# Shaping a minibinder against a GntR-type helix-turn-helix protein

The binder covers a surface of helices, short strands and arginine-bearing loops on its target, an HTH gntR-type domain-containing protein. None of these binders has been made or assayed, so every structure and binding outcome is computed.

Target sequence: MILRIDFDSETPIYVQIKNQVIEGIAKSEIEIGEELPSVRALAEDIGVNMHTVNKAYNMLKDEGYIKIDRRKGAVVSLNLNQSIEKFREDLDENLYFYMAQCFNRNISKDEIKLYIDKVFLDFNNKENS

Starting binder, 63 residues: ESLYELLKDKKVLRRLLRFYLGEDEDIDYEKYEDPEETIEFFEYNLGIDEEELKEKAEEFKKQ

Here is the predicted structure of the unmutated complex.
């Protein structure tokens, strides 16, 4: 697992870790059932303290992206359906707000559609042949 | 003094958890009452083997 932390960002490091794990799962760079590094191993690899990594792992667990196995540590396990309706409501609200921002900046609907296609190509990352 | 006995000392256990997880972490100390499960947590989740855990626990016991 390769994470790229931006220490100069306003985004907290534990949020960066969480987001990159979620994105890695979507891109199939992190597989379902994969064992993540121990908290110490990841902390040493990316140059942060252990409590930052532990916080990120706890958030991933609470959000349903990993489970804590007694003998394997943090394991990728998706349990995302328990709050799907709440997630869809949050998604709708957030997309509306981002679309309003795009509209005010004169970013066209077609530009947004092209970006969506590009992003989901990354997530499928297999060639259509 | 065994690692099991050290982990039953709640003051030692609390200092271990705060040291490795962070002082501002909201820690549910009841999850760590069983020494065997605590040792597994430190080793497999955190990456802290029994030798290191015992040395740190002994250090905290003395303080």
């Amino acid at each position: 697992m390769i994470l790229r932390i931006d220490f100069d960002s306003e985004t907290p490091i534990y949020v960066q870790i969480k987001n990159q794990v979620i994105e890695g799962i979507a891109k199939s760079e992190i597989e379902i059932g994969e064992e993540l590094p121990s908290v110490r191993a990841l902390a040493e690899d990316i140059g942060v303290n252990m409590h930052t990594v532990n916080k990120a792992y706890n958030m991933l667990k609470d959000e349903g992206y990993i489970k804590i196995d007694r003998r394997k540590g943090a394991v990728v396990s998706l349990n995302l359906n328990q709050s799907i309706e709440k997630f869809r409501e949050d998604l709708d609200e957030n997309l509306y707000f981002y679309m309003a921002q795009c509209f005010n900046r004169n970013i066209s609907k077609d530009e947004i559609k092209l970006y969506i296609d590009k992003v989901f190509l990354d997530f499928n990352n297999k060639e259509n042949s | 003094e065994s690692l099991y006995e050290l982990l039953k000392d709640k003051k030692v256990l609390r200092r271990l958890l705060r040291f490795y997880l962070g002082e501002d972490e909201d820690i549910d100390y009841e999850k760590y009452e069983d020494p065997e499960e605590t040792i597994e947590f430190f080793e497999y989740n955190l990456g802290i083997d029994e030798e290191e855990l015992k040395e740190k626990a002994e250090e905290f016991k003395k303080q």

At the outset, the binder's fourth helix lies against target V39, R40, R70 and R71, while its second helix reaches target M50. Every change is made in the binder, and each mutant is built on and compared with the current lead, initially this starting design.

## 1. Y20F+E25D

Binder Y20, in helix 2, rests on target M50, and loop residue E25 hydrogen-bonds to target N58. Would Y20F+E25D be expected to bind better or worse than the current lead?

Neither: the prediction is about the same, and the lead stays. F20 only grazes target R40 and M50, and D25 finds no lasting partner. Apparently neither the tyrosine hydroxyl nor that hydrogen bond is essential.

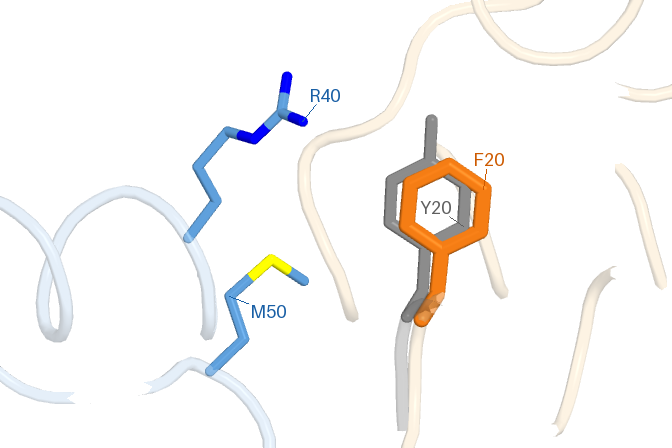
Y20F beside target R40 and M50, with the old side chain gray, the new one orange and target residues blue. Here and below, any dashes link polar atoms that lie close in one sampled model; some don't hold up in repeat predictions, and the text doesn't count them.

## 2. E40D

Binder E40, in helix 4, lies against target R70 and R71 and forms salt bridges with both. Does E40D improve predicted binding, or is it a liability?

It improves it, and D40 is carried forward. The partners are unchanged, so the contacts do not explain the gain. Perhaps the shorter aspartate gives up less freedom in holding the same arginines.

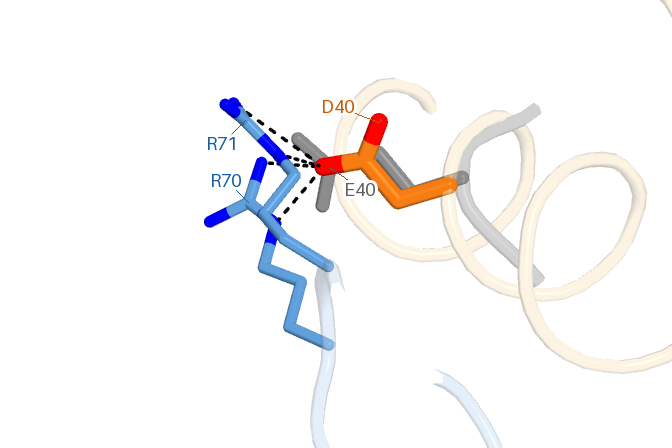
E40D beside target R70 and R71.

## 3. F19Y

Binder F19, in helix 2, hydrogen-bonds through its backbone to target H51. Will F19Y let the modelled binder engage the target more strongly?

No, about as strongly, so F19 stays. Tyrosine keeps the backbone bond, and its added hydroxyl finds no target partner.

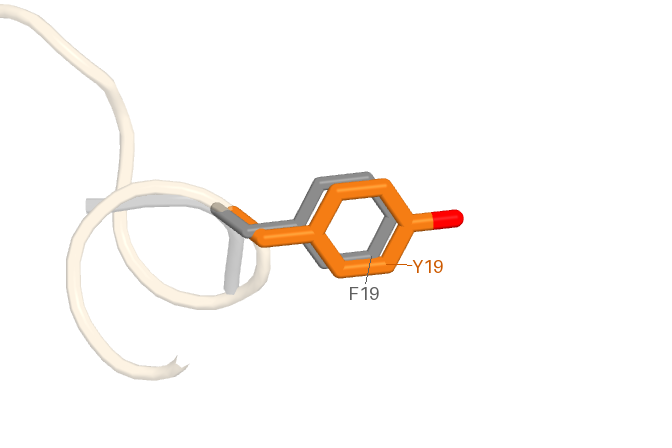
F19Y, with no target residue near enough to be drawn.

## 4. K31E+N45F

Binder K31, in helix 3, sits near the like charge of target K61. N45, in helix 4, touches target I68 and shares a backbone hydrogen bond with target V39. Is K31E+N45F predicted to bind more tightly or more loosely?

More tightly, and both changes join the lead. E31 has no persistent contact, but the lysine pairing is gone. F45 keeps the backbone bond and nestles among target V39, Y57, I68, G73 and A74. Elsewhere, the backbone of binder L21 bonds to target N54, E37 bridges to target R70, and L46 meets target M50. Filling a nonpolar pocket and relieving repulsion could both help; this mutant cannot separate them.

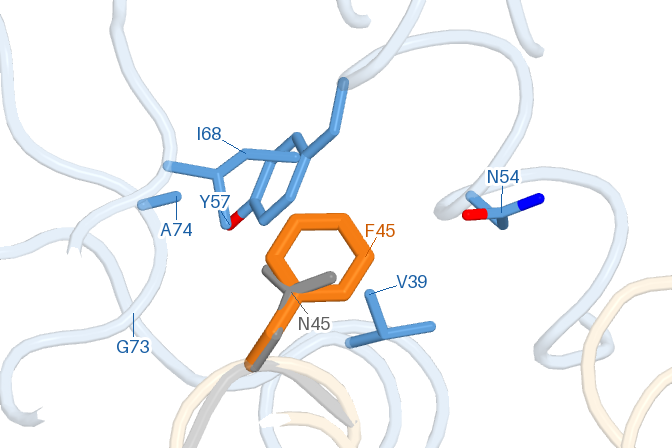
N45F among target V39, N54, Y57, I68, G73 and A74.

## 5. Y20E

The ring of binder Y20 leans on target M50. How does Y20E look for predicted binding?

Very poor, and it is dropped. E20 just brushes target M50 and H51, binder I48 loses target R40, and binder K56 comes near that arginine's positive charge. A carboxylate is probably a poor substitute for a ring beside methionine.

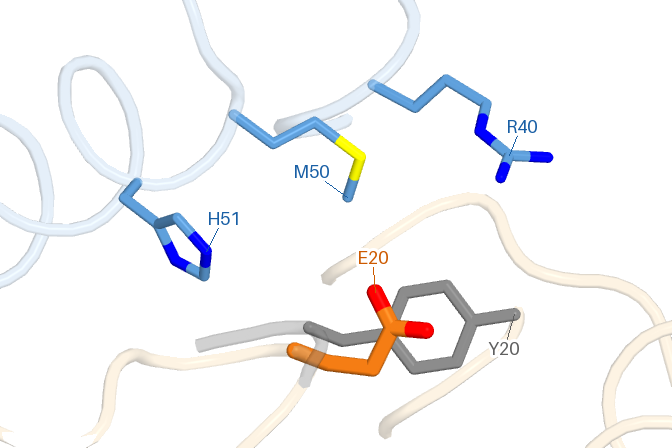
Y20E near target R40, M50 and H51.

## 6. E25D+D40E

Binder E25 now skims target N54, K55 and N58, while D40 holds target R70 and R71. Would E25D+D40E be expected to bind better or worse?

Worse, so the lead stands. D25 has no regular partner. E40 retains both salt bridges but no longer lies against R71, and binder E37 loses R70. The longer acid is the likelier culprit, since shortening it helped on its own.

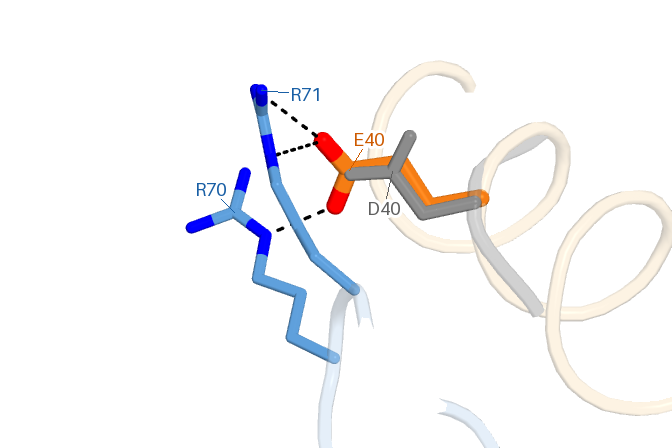
D40E beside target R70 and R71.

## 7. D26E+F45W

Binder D26, in a loop, has no stable target contact, and F45 occupies the pocket by target Y57 and I68. Does D26E+F45W help or hinder predicted binding?

Neither, and the pair is not kept. E26 remains unengaged. W45 trades target G73 for K61 and I66 and hydrogen-bonds to N54, while binder F41 meets target I68. However, binder F19 and L21 lose their backbone bonds and E37 its salt bridge. The larger ring seems to fit, with gains and losses cancelling.

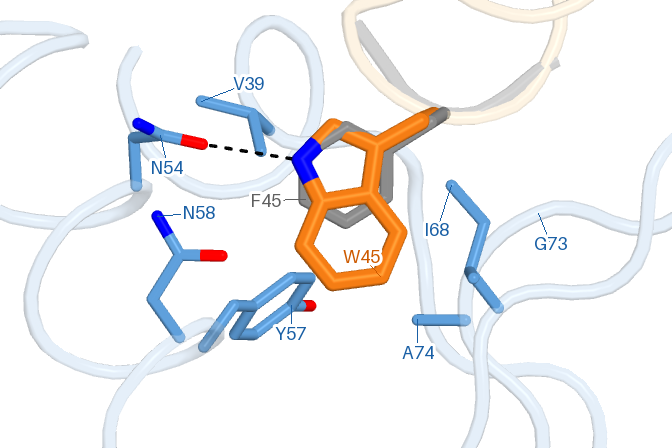
F45W among target V39, N54, Y57, N58, I68, G73 and A74.

## 8. E25M

Binder E25 makes only glancing contact with target N54, K55 and N58. Will E25M strengthen the modelled interaction?

Yes, and M25 enters the lead. It settles against target N58. A flexible, uncharged side chain may cover this surface without the cost of stripping water from a carboxylate.

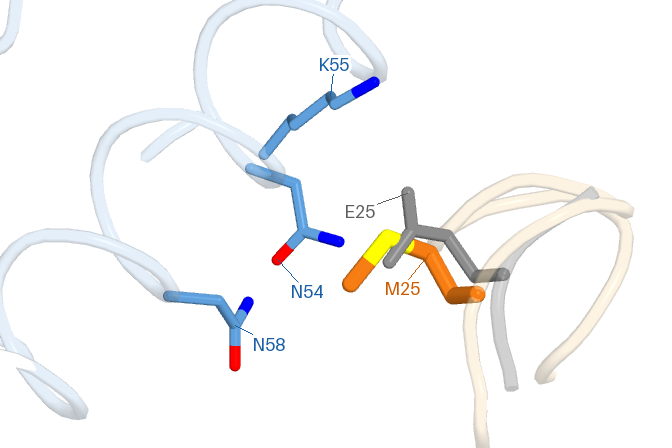
E25M near target N54, K55 and N58.

## 9. F41Y

Binder F41, in helix 4, lightly touches target I68. Is F41Y predicted to bind more tightly or more loosely than the current lead?

More loosely, so F41 remains. Y41 grazes target N54 instead, and the backbone of binder G22 gains a bond to target H51. These contacts leave the loss unexplained, though the hydroxyl may be awkward to bury.

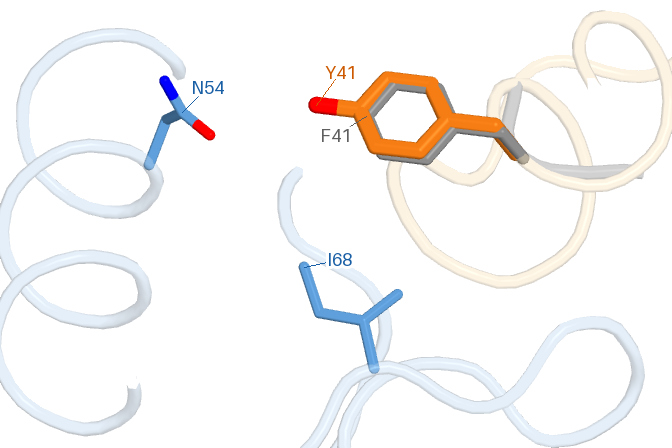
F41Y near target N54 and I68.

## 10. L21K

Binder L21, in helix 2, bonds to target N54 through its backbone. What is the predicted outlook for L21K?

Binding deteriorates sharply, and leucine stays. K21 keeps the bond and lies against N54, but the binder shifts: M25 leaves target N58, and D40 loses target R70. A charge here may unsettle the helix's seating, costing more than the local contact returns.

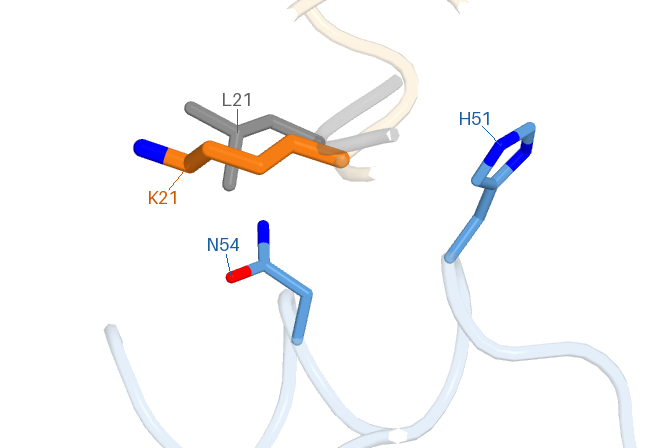
L21K beside target H51 and N54.

## 11. L21M+E52D

Binder L21 has its backbone bond to target N54, and E52, in helix 5, forms a salt bridge with target R40. Would L21M+E52D be expected to bind better or worse?

About the same, and the lead is unchanged. Both interactions survive, and M21 also rests against N54. Lysine made that contact too, so methionine's nonpolar character probably explains why it is tolerated.

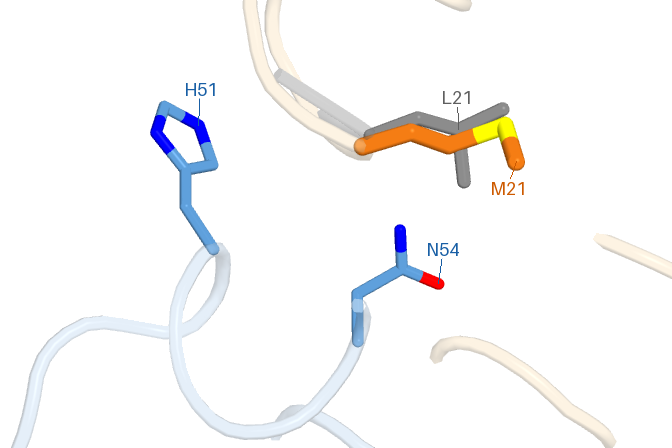
L21M beside target H51 and N54.

## 12. E37A

Binder E37, in helix 4, lies along target R70. Is E37A an asset or a liability for predicted binding?

It is neutral, and is not adopted. A37 scarcely reaches R70, which suggests that this glutamate adds little while binder D40 holds the same arginine.

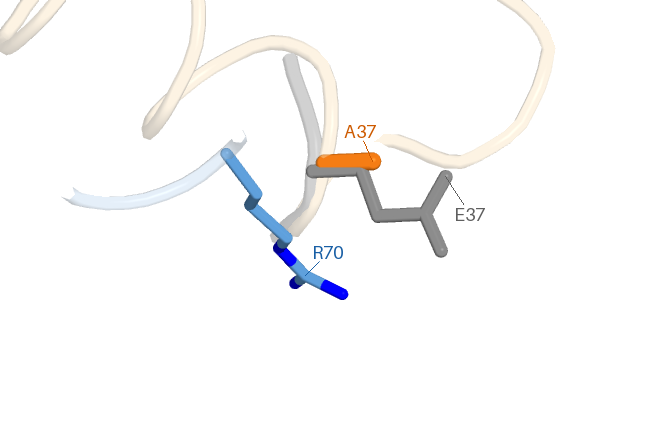
E37A beside target R70.

## 13. F45H

Binder F45 contacts target V39, Y57, I68, G73 and A74. Will F45H make the modelled binder engage more strongly?

No, far less strongly, and it is discarded. H45 keeps the backbone bond and touches V39, Y57 and I68, but loses G73 and A74. A smaller, more polar ring seems ill suited to this largely nonpolar pocket.

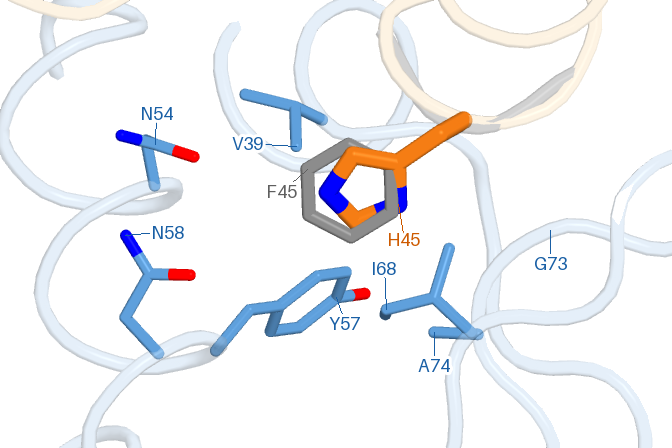
F45H among target V39, N54, Y57, N58, I68, G73 and A74.

## 14. Y44L+E52D

Binder Y44, in helix 4, rests against target R71, and E52 pairs with target R40. Is Y44L+E52D predicted to bind more tightly or more loosely?

Much more loosely, so neither change is kept. L44 and D52 retain those partners, yet binder D40 loses its contact with R70, salt bridge included, and no longer lies against R71. Suspicion falls on Y44L, since E52D was tolerated alongside L21M.

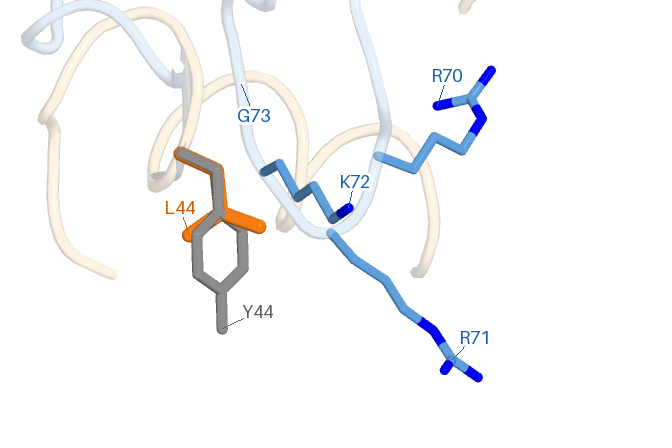
Y44L near target R70, R71, K72 and G73.

## 15. Y20M+L21Y

In the current lead, binder Y20 skims target R40, M50 and H51, and the backbone of L21 bonds to target N54. How does Y20M+L21Y look for predicted binding?

Much weaker, and the lead holds. M20 lies on M50 and takes over the backbone bond to N54, while Y21 only brushes N54 and N58. Binder D24 gains a salt bridge to target K55, but I48 loses target R40. Helix 2 may sit less comfortably, though neither change can be singled out.

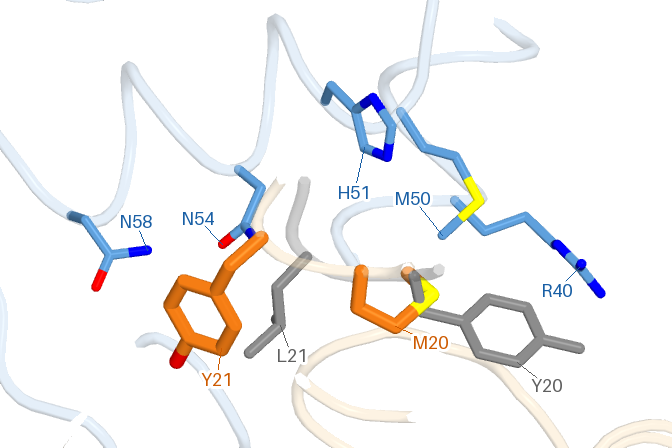
Y20M+L21Y near target R40, M50, H51, N54 and N58.

## 16. G22D+Y44W

Binder G22, in a loop, just reaches target H51, and Y44 leans on target R71. Would G22D+Y44W be expected to bind better or worse?

Far worse, and the pair is dropped. The mutant cannot be placed reliably on the target, so there are no contacts to interpret. The loop may need glycine's flexibility, or tryptophan may be too bulky.

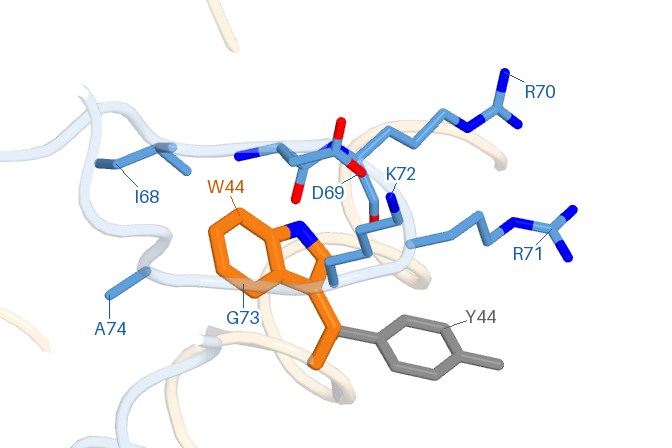
Y44W, laid onto the earlier design's pose, beside the target stretch from I68 to A74.

## 17. F45D

Binder F45 sits in its pocket, with its backbone bonded to target V39. Does F45D improve predicted binding or harm it?

It harms it, and F45 stays. The binder adopts a different pose, with D45 making backbone bonds to target I13 and Y14 and lying against, and hydrogen-bonding to, target T52. The original pocket presumably cannot accommodate a buried charge.

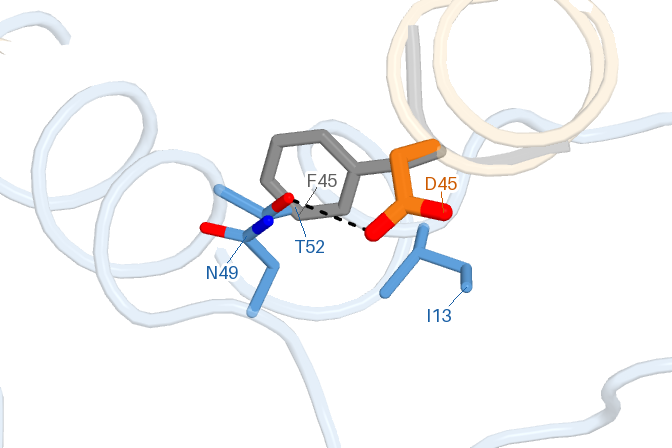
F45D with target I13, N49 and T52, the old binder laid onto the new pose.

## 18. L46F

Binder L46, in helix 4, touches target V39 and shares a backbone hydrogen bond with target R40. Will L46F give a stronger modelled grip?

No, a weaker one, so leucine is retained. F46 keeps both interactions and reaches target M50 and N54, but binder I48 loses R40. The ring may crowd its neighbours despite touching more of the target.

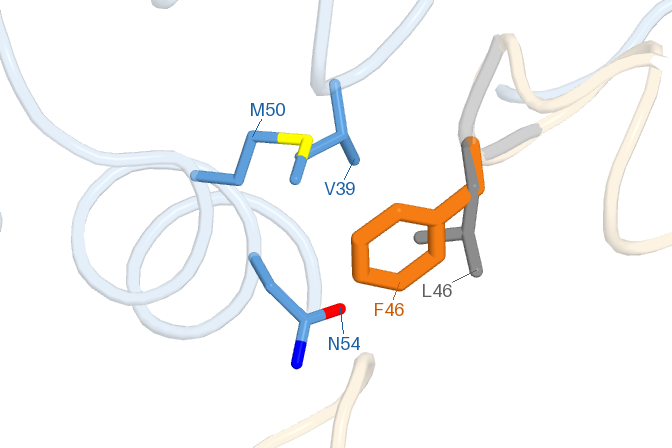
L46F near target V39, M50 and N54.

## 19. Y44M

The ring of binder Y44 lies against target R71. Is Y44M predicted to bind more tightly or more loosely?

More loosely, and Y44 stays. M44 touches target R71 and K72, and binder E31, Y32 and F41 pick up target R70. However, binder E37 loses R70, and D40 loses its R70 salt bridge and its close fit against R71. As the leucine mutant also hinted, tyrosine may help position these arginines for D40.

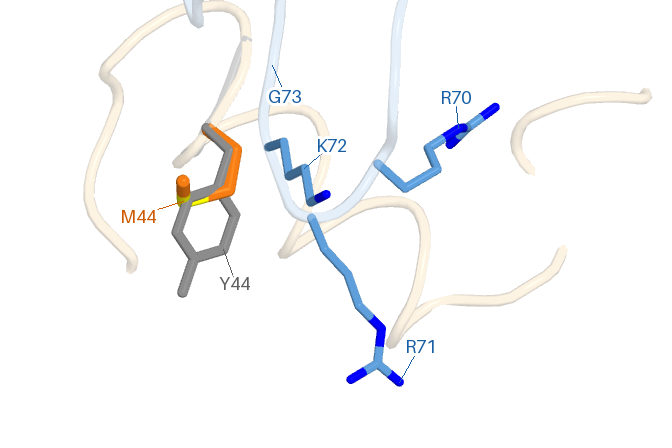
Y44M near target R70, R71, K72 and G73.

## What this target wants

The best design comes from mutant 8 and carries E25M+K31E+E40D+N45F. It is predicted to bind far better than the starting design, with a confidently modelled interface.

Final sequence: ESLYELLKDKKVLRRLLRFYLGEDMDIDYEEYEDPEETIDFFEYFLGIDEEELKEKAEEFKKQ

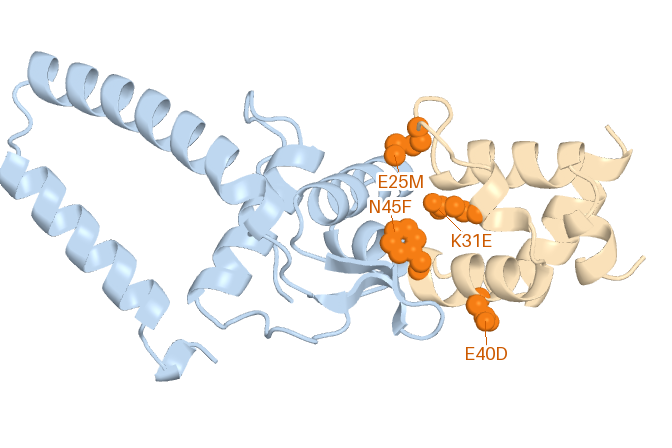
The whole final complex, with the target pale blue, the binder pale orange and the side chains that differ from the start as orange spheres.

The predictions favor an interface built around binder helix 4. Position 45 wants a large nonpolar ring in the pocket of target V39, Y57, I68, G73 and A74: phenylalanine suits it and tryptophan appears tolerated, while histidine and aspartate do poorly. The backbones of binder 45 and 46 bond to target V39 and R40, with leucine preferred at 46 and phenylalanine at 41. Target R70 and R71 are best met by the short acid D40 together with Y44, whereas binder E37 is dispensable.

Around this core, the models favor a ring at binder 20, leucine or methionine at 21, and methionine at 25 against target N58. Binder I48 lies on target R40 and M50, and either acid at 52 can pair with R40. Replacing the lysine at binder 31 near target K61 may help, though that change was never tried alone.

The predictions argue against the charged replacements tried at binder 20, 21 and 45, against giving up Y44, and against extra bulk at 46. Above all, they discourage gaining a local contact at the expense of D40's hold on the two arginines or I48's on target R40.